# Fitting a nanobody to FliW

This site on the flagellar assembly protein FliW, from Sporomusaceae, mixes aromatic and aliphatic side chains with polar groups spread over strands and loops. A binder has to cover the greasy parts while compensating any polar group that it strips of water.

Target sequence: MKIQSTRFGELNVSEDDVIYFSKGLPGFAEEQRFALLPQGEESPFFFLQSTQDPNLTFLLVDPFSFFKEYHFEIDDKLVVQLGLSSEQPPMALCIVNVPQGKTQDMTANLSAPIIINRFARLGRQVVLTDTSYSLRQRLYLSKEEGGQ

Starting nanobody sequence: QVQLQESGGGLVQAGGSLRLSCAASGGTDGIFYMGWFRQAPGKEREFVAASFWLFGTTYYADSVRGRFTISRDNAKNTVYLEMNSLKPEDTAVYYCAAETFTDGAGVLPRPLEFWGQGTQVTVSS

The predicted pose of the binder on its target:
């Protein structure tokens, strides 16, 4: 299918790459269909592009690429709602913010990951209730501490 | 704060080549996206190519894929558009655009935030 994006132009996406979010995303509850755009095979970053609003794009990151100890449980209700199984495992991505455009200051919302079943094309943002993960977890440490 | 200045436009024969430049100043550490757009007389502005600083990924409109190449020189804070095998339908004013993340919600700004003044490219038959 063809979708329009202000930033990427006309995109040719498979219907299999369009993810349905029955609850939308933060601030955009009525935006339910997004194209997941990986940024290369080895990049942990993705864009999530609205299929309805050309201007609406989220920047996402694979949190496990930056935080080895990141973990949480997906409750049974969500497993059923998203159709997750051993044959259809979850993908977890976190919304990224880049304050004032400074790459070294970018943060990820580890407290509310987006859970995606790529096979069923279903997604949902989930707020983690029994963890201390940050809404604004820095991805990069200061220059003296080096990159993780 | 970000200021963009395009250069390199001109008149060229079909089949020829041009290199456009877009020099960025003012807050360049915050730039994560630069794109090229073009507008022919009487038509809507259209996407040509884009580069993301963070990821090294590039995107091209189908009409220019394989003929145009976007690249960046970080030392000069400059993005380039190498245009080869030019066609008369490539005639347009070419605009550079840039984006910094200024929102706290991870949503990219709408519309694109910073624009240059444009440079004319004319491709004769």
């Amino acid at each position: 299918m063809k979708i329009q994006s202000t930033r990427f132009g006309e995109l040719n996406v498979s219907e299999d790459d369009v993810i349905y979010f029955s609850k939308g995303l933060p601030g955009f509850a009525e935006e339910q269909r997004f194209a997941l755009l990986p940024q290369g095979e080895e990049s942990p970053f993705f864009f999530l592009q609205s299929t309805q609003d050309p201007n609406l794009t989220f920047l996402l990151v694979d949190p496990f690429s930056f935080f080895k100890e990141y973990h949480f449980e997906i409750d049974d209700k969500l497993v059923v709602q998203l159709g997750l199984s051993s044959e259809q495992p979850p993908m977890a991505l976190c919304i990224v913010n880049v304050p004032q455009g400074k790459t070294q200051d970018m943060t990820a919302n580890l407290s509310a990951p987006i859970i995606i079943n790529r096979f069923a094309r279903l997604g949902r943002q989930v707020v983690l209730t029994d963890t201390s993960y940050s809404l604004r977890q820095r991805l990069y440490l200061s220059k003296e501490e080096g990159g993780q | 704060q970000v200021q963009l200045q395009e250069s390199g436009g001109g008149l060229v024969q079909a089949g020829g080549s041009l290199r456009l430049s877009c020099a960025a100043s003012g807050g360049t550490d915050g730039i994560f996206y630069m794109g090229w757009f073009r507008q022919a007389p009487g038509k809507e502005r259209e996407f040509v190519a884009a580069s993301f600083w963070l990821f090294g990924t590039t995107y091209y409109a189908d009409s220019v894929r394989g003929r145009f190449t976007i690249s960046r020189d970080n030392a000069k804070n400059t993005v380039y558009l190498e245009m080869n095998s030019l066609k008369p339908e490539d005639t347009a004013v070419y605009y550079c655009a840039a984006e910094t993340f200024t929102d706290g919600a991870g949503v990219l700004p709408r519309p694109l935030e910073f624009w240059g003044q444009g440079t004319q490219v004319t491709v004769s038959s």

All structures and binding effects here are computed predictions, not laboratory measurements. Numbering runs sequentially along each chain, without an antibody scheme. Each step mutates the reference, meaning the best design so far.

## Step 1: Trp53Val/Phe101Leu/Gly106Ser

What consequence does Trp53Val/Phe101Leu/Gly106Ser have for predicted binding?

Result: Predicted binding becomes much weaker, and the starting design remains the reference. The variant cannot be placed reliably on FliW. Beforehand, binder Phe101 rests against target Leu59 and Val98, binder Gly106 skims the target's strands, and binder Trp53 has no lasting contact. Losing aromatic surface or crowding the strands could be responsible, but the mutations are not separated.

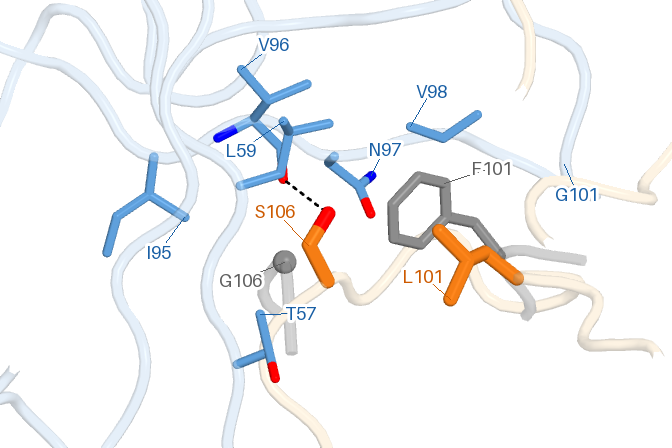
Phe101Leu/Gly106Ser near target Leu59, Val96 and Val98, with old side chains gray, new ones orange and target residues blue. In every panel, a dashed line is a polar contact in that particular model; the discussion ignores those that don't recur across predictions.

## Step 2: Leu54Phe/Gly106Ser/Leu112Ser

Does the Leu54Phe/Gly106Ser/Leu112Ser variant lose predicted affinity?

Result: Yes, predicted affinity falls sharply, and the variant is dropped. No trustworthy complex emerges. In the reference, binder Leu54 touches target Thr103 and Met106, while binder Leu112 meets target Thr6. Gly106Ser is shared with step 1, which makes it a suspect without proving the case.

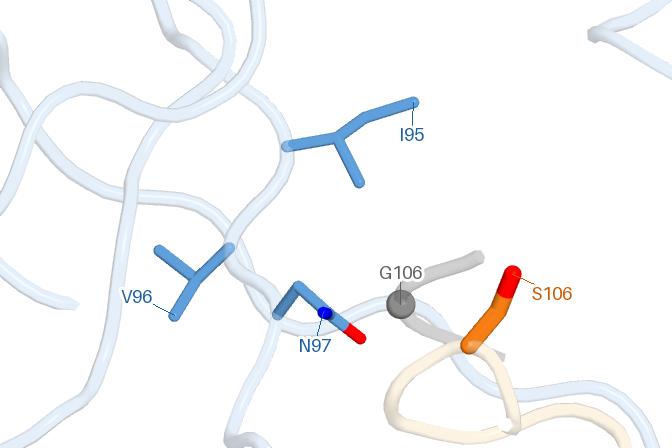
Gly106Ser beside target Ile95, Val96 and Asn97.

## Step 3: Ala105Thr/Val107Ile/Arg110Gly

What would you expect Ala105Thr/Val107Ile/Arg110Gly to do to binding, if anything?

Result: It is predicted to strengthen binding, and this variant becomes the reference. Binder Ile107 keeps valine's contacts with target Phe28 and Phe58, while binder Thr105, like alanine, only grazes the surface. Binder Arg110 had brushed target Arg7; glycine now hydrogen-bonds to that residue through its backbone. Binder Gly104 also gains a backbone hydrogen bond with target Val98. Fuller hydrophobic packing and reduced charge repulsion are both plausible, though no mutation earns individual credit.

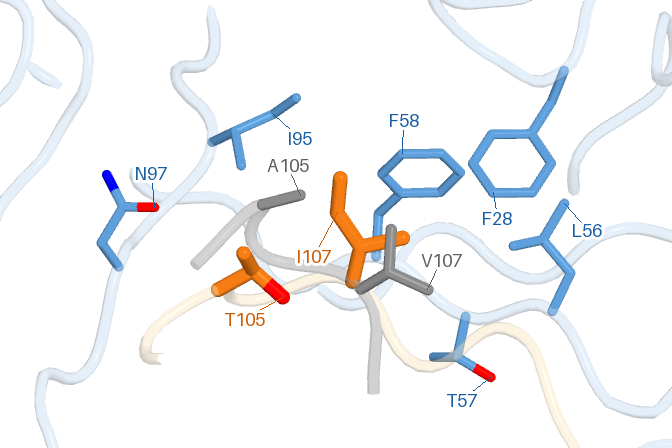
Val107Ile and Ala105Thr with target Phe28, Phe58, Ile95 and Asn97.

## Step 4: Phe52Ala/Gly104Leu/Gly110Leu

How does Phe52Ala/Gly104Leu/Gly110Leu affect modelled binding?

Result: Modelled binding becomes far weaker, so the reference stands. Binder Phe52 had nestled against target Phe8 and Phe47, packing that alanine cannot reproduce. The leucines at binder positions 104 and 110 lose the glycines' backbone hydrogen bonds to target Val98 and Arg7, and the nanobody shifts on the surface. Any of these losses could contribute.

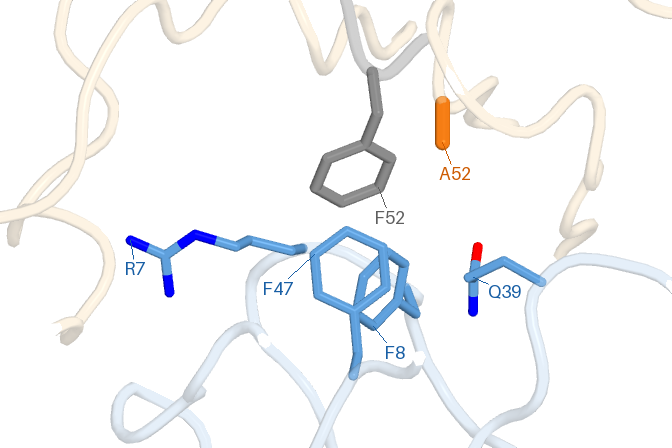
Phe52Ala among target Arg7, Phe8, Gln39 and Phe47.

## Step 5: Thr102Arg

Does the Thr102Arg variant lose computed affinity?

Result: No, it gains computed affinity, and Arg102 is carried forward. The binder's threonine had no consistent partner on FliW. The arginine lies near target Arg7, a like charge, and binder Tyr59 loses its hydrogen bond to target Gln39 in this model. These contacts do not explain the gain.

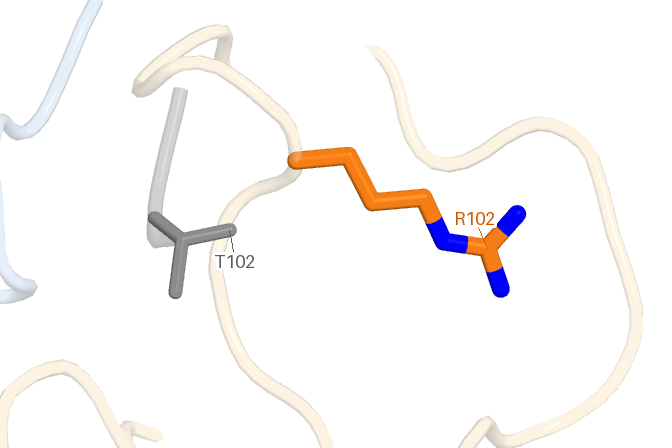
Thr102Arg, with the old binder overlaid on the new pose and no target residue near enough to draw.

## Step 6: Pro109Ser

What do you expect Pro109Ser to do to binding strength?

Result: The prediction is stronger binding, and Ser109 joins the reference. Serine lies against target Phe28 just as proline did, while some packing elsewhere disappears, including binder Pro111 against target Asn55. Removing proline's ring may let the binder's CDR3 loop settle more comfortably, but the contacts alone offer no clear reason.

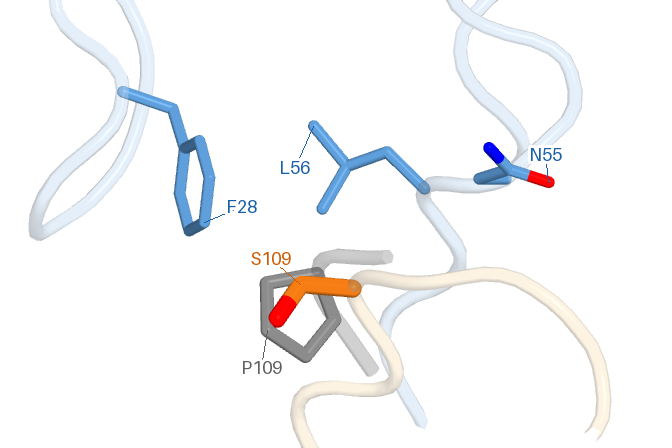
Pro109Ser near target Phe28, Asn55 and Leu56.

## Step 7: Leu54Phe/Phe101Glu/Gly106Pro

What follows from Leu54Phe/Phe101Glu/Gly106Pro for predicted binding?

Result: Predicted binding becomes weaker, and none of these mutations is kept. Binder Phe54 reaches further than leucine, adding target Leu59 and Val98, but binder Glu101 abandons those same residues for target Pro99. Binder Gly106 had formed backbone hydrogen bonds with target Leu59 and Val96; proline, which lacks an amide hydrogen, keeps neither. The losses presumably outweigh the added packing.

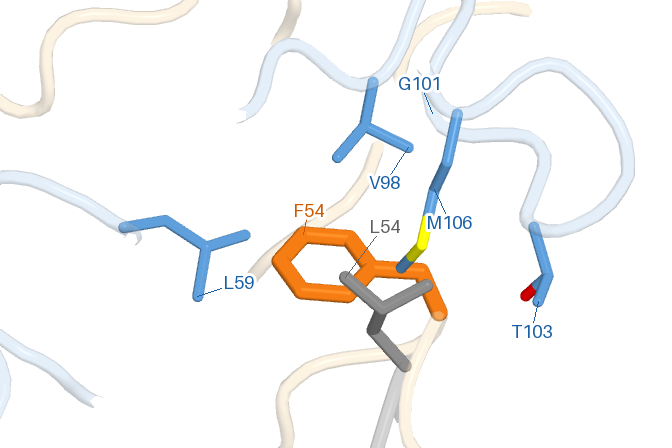
Leu54Phe with target Leu59, Val98, Thr103 and Met106.

## Step 8: Ile107Tyr

Does Ile107Tyr cost the binder predicted affinity?

Result: Yes, the predicted loss is large, so isoleucine stays. Tyrosine still meets target Phe28 and Phe58 but trades target Ile95 for Leu56. Binder Gly104 and Gly106 lose their backbone bonds to target Val98 and Val96, respectively. Since valine and isoleucine both fit here, the bulky ring probably pushes the neighbouring backbone out of alignment.

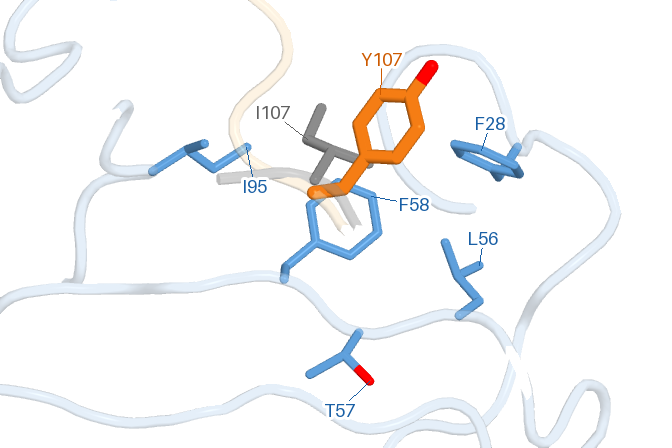
Ile107Tyr among target Phe28, Leu56, Phe58 and Ile95.

## Step 9: Leu108Ile

What change in binding, if any, would you expect from Leu108Ile?

Result: Essentially none is predicted, and the reference keeps leucine. Both residues lean on target Arg7 and Thr57 and pair with the backbone of the latter. Moving the side chain's branch point apparently disturbs neither role.

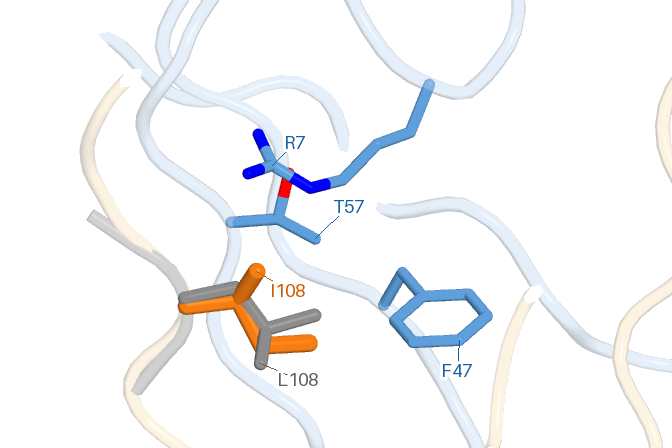
Leu108Ile beside target Arg7, Phe47 and Thr57.

## Step 10: Gly106Lys

What consequence does Gly106Lys have for computed binding?

Result: Computed binding becomes much weaker, and glycine is retained. Lysine lies along target Ile95 and Asn97, but glycine's backbone bonds to target Leu59 and Val96 vanish, as does the bond from binder Gly104 to target Val98. This single mutation suggests that close backbone pairing leaves no room for a side chain, consistent with the serine and proline variants.

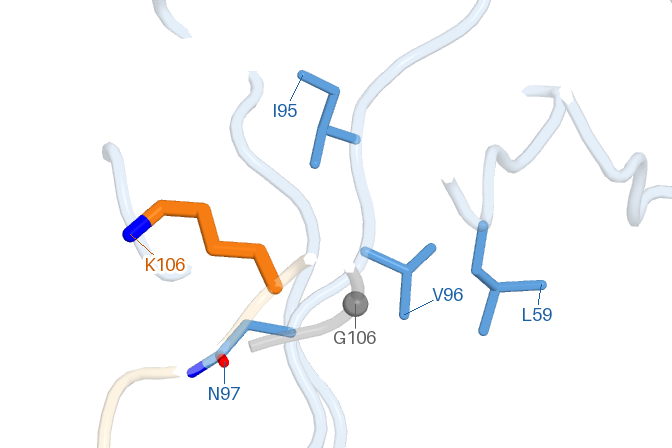
Gly106Lys with target Leu59, Ile95, Val96 and Asn97.

## Step 11: Glu113Gln

Does the Glu113Gln variant lose modelled affinity?

Result: No, modelled affinity is roughly preserved, and the reference is unchanged. Neither residue engages FliW persistently, so the binder's negative charge here seems to matter little.

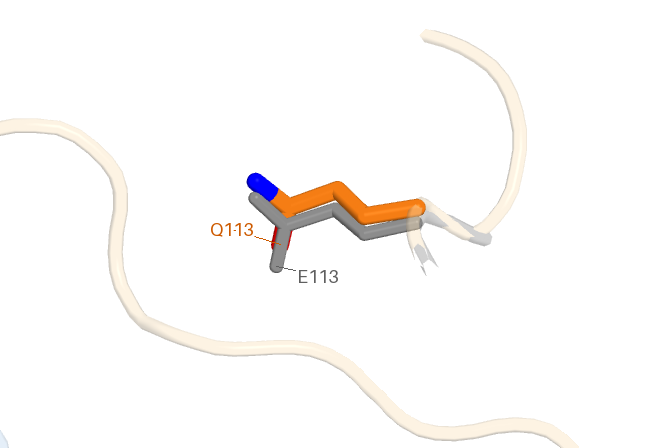
Glu113Gln, with no target residue close enough to show.

## Step 12: Gly104Arg

What would you expect Gly104Arg to do to binding strength?

Result: It is predicted to weaken binding and is set aside. Arginine preserves glycine's backbone bond with target Val98, and adds both packing and a hydrogen bond at target Pro99. The contacts therefore do not account for the decline. One possibility is that this stretch of the binder favors a backbone shape that glycine adopts more easily.

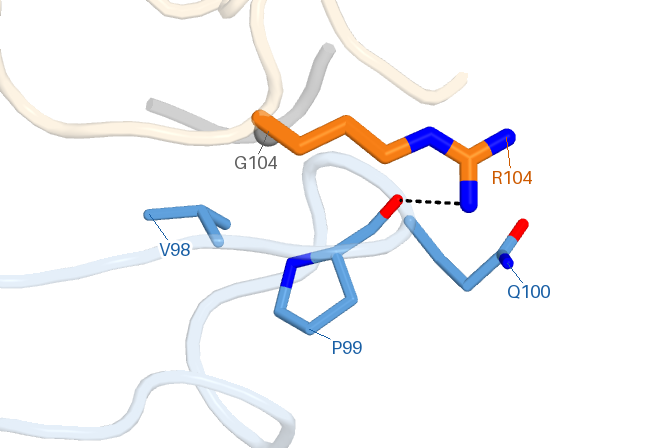
Gly104Arg near target Val98, Pro99 and Gln100.

## Step 13: Gly30Ile/Phe55Pro/Pro111Ile

How does Gly30Ile/Phe55Pro/Pro111Ile affect predicted binding?

Result: Predicted binding becomes far weaker, and the variant is discarded. Binder Phe55 had sat among target Gln39, Phe45, Phe47 and Leu59, and proline holds none of them. Binder Ile30 presses closer to target Gly101, while binder position 111 still only brushes target Asn55. Uncovering the largely hydrophobic patch is the likeliest cause, although Phe55Pro is not tested alone.

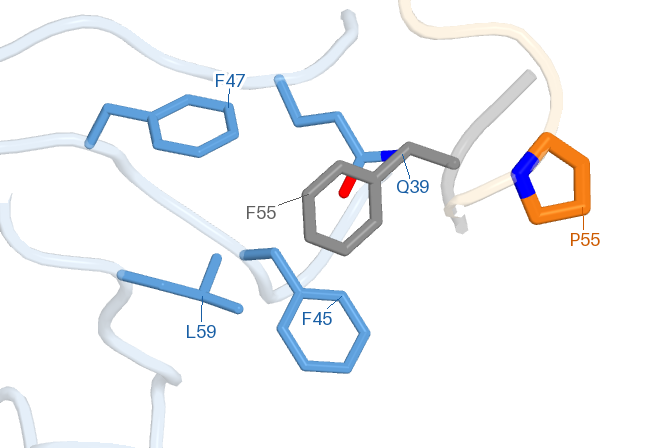
Phe55Pro among target Gln39, Phe45, Phe47 and Leu59.

## Step 14: Thr105Leu

Is predicted affinity lost with Thr105Leu?

Result: Yes, predicted affinity drops, so threonine remains. Either residue makes only glancing contact with target Val96 and Asn97, and binder Leu54 and Phe55 actually gain packing. The contacts leave this outcome unexplained.

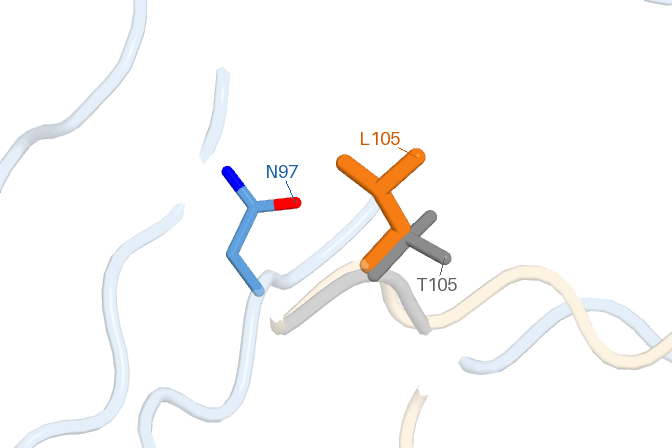
Thr105Leu beside target Asn97.

## Step 15: Thr105Ala/Ser109Pro/Gly110Arg

What, if anything, would you expect Thr105Ala/Ser109Pro/Gly110Arg to do to binding?

Result: It is predicted to weaken binding greatly, and the reference holds. No dependable bound structure is obtained, so new contacts cannot be read. The mutations restore starting residues, replacing binder Thr105 near target Asn97, Ser109 against target Phe28, and Gly110 bonded to target Arg7. The direction agrees with steps 3 and 6, but individual shares are unknown.

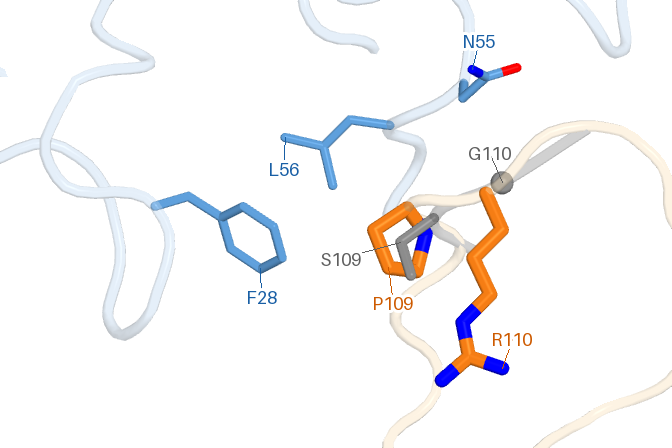
Ser109Pro/Gly110Arg near target Phe28, Asn55 and Leu56.

## The resulting design: Thr102Arg/Ala105Thr/Val107Ile/Pro109Ser/Arg110Gly

The best design overall is the reference established in step 6, predicted to bind far better than the start. All its mutations lie in CDR3.

Final sequence: QVQLQESGGGLVQAGGSLRLSCAASGGTDGIFYMGWFRQAPGKEREFVAASFWLFGTTYYADSVRGRFTISRDNAKNTVYLEMNSLKPEDTAVYYCAAETFRDGTGILSGPLEFWGQGTQVTVSS

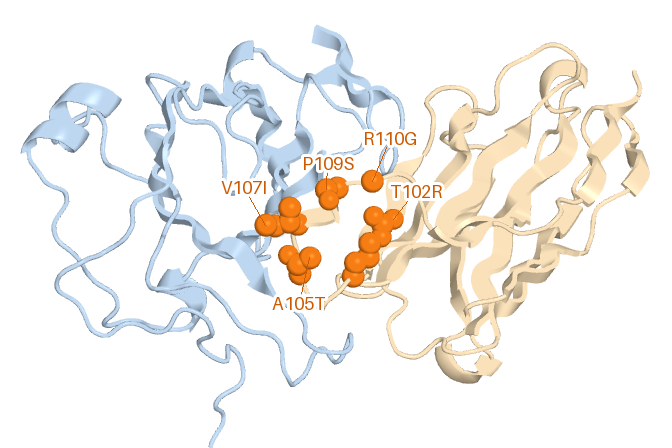
The whole final complex, with FliW pale blue, the nanobody pale orange and side chains that differ from the start as orange spheres.

## What FliW asks of a binder

The predictions favor a CDR3 that lies backbone to backbone with FliW: binder Gly104 with target Val98, binder Gly106 with target Leu59 and Val96, and binder Leu108 with target Thr57. Glycine is preferred at 104 and especially at 106, while leucine or isoleucine serves at 108. Binder position 107 suits a branched aliphatic side chain against target Phe28, Phe58 and Ile95.

Aromatic binder residues Phe52, Phe55 and Phe101 cover hydrophobic surface, though the evidence for them comes from combined mutations. Target Arg7 is held by binder Tyr33, a salt bridge from Glu99 and the backbone of Gly110, with the first two untested. Binder Arg102 and Ser109 are favored for unclear reasons.

The predictions argue against tyrosine at binder position 107, leucine at 105, removing the interface phenylalanines, and gaining side-chain contacts at the expense of backbone pairing.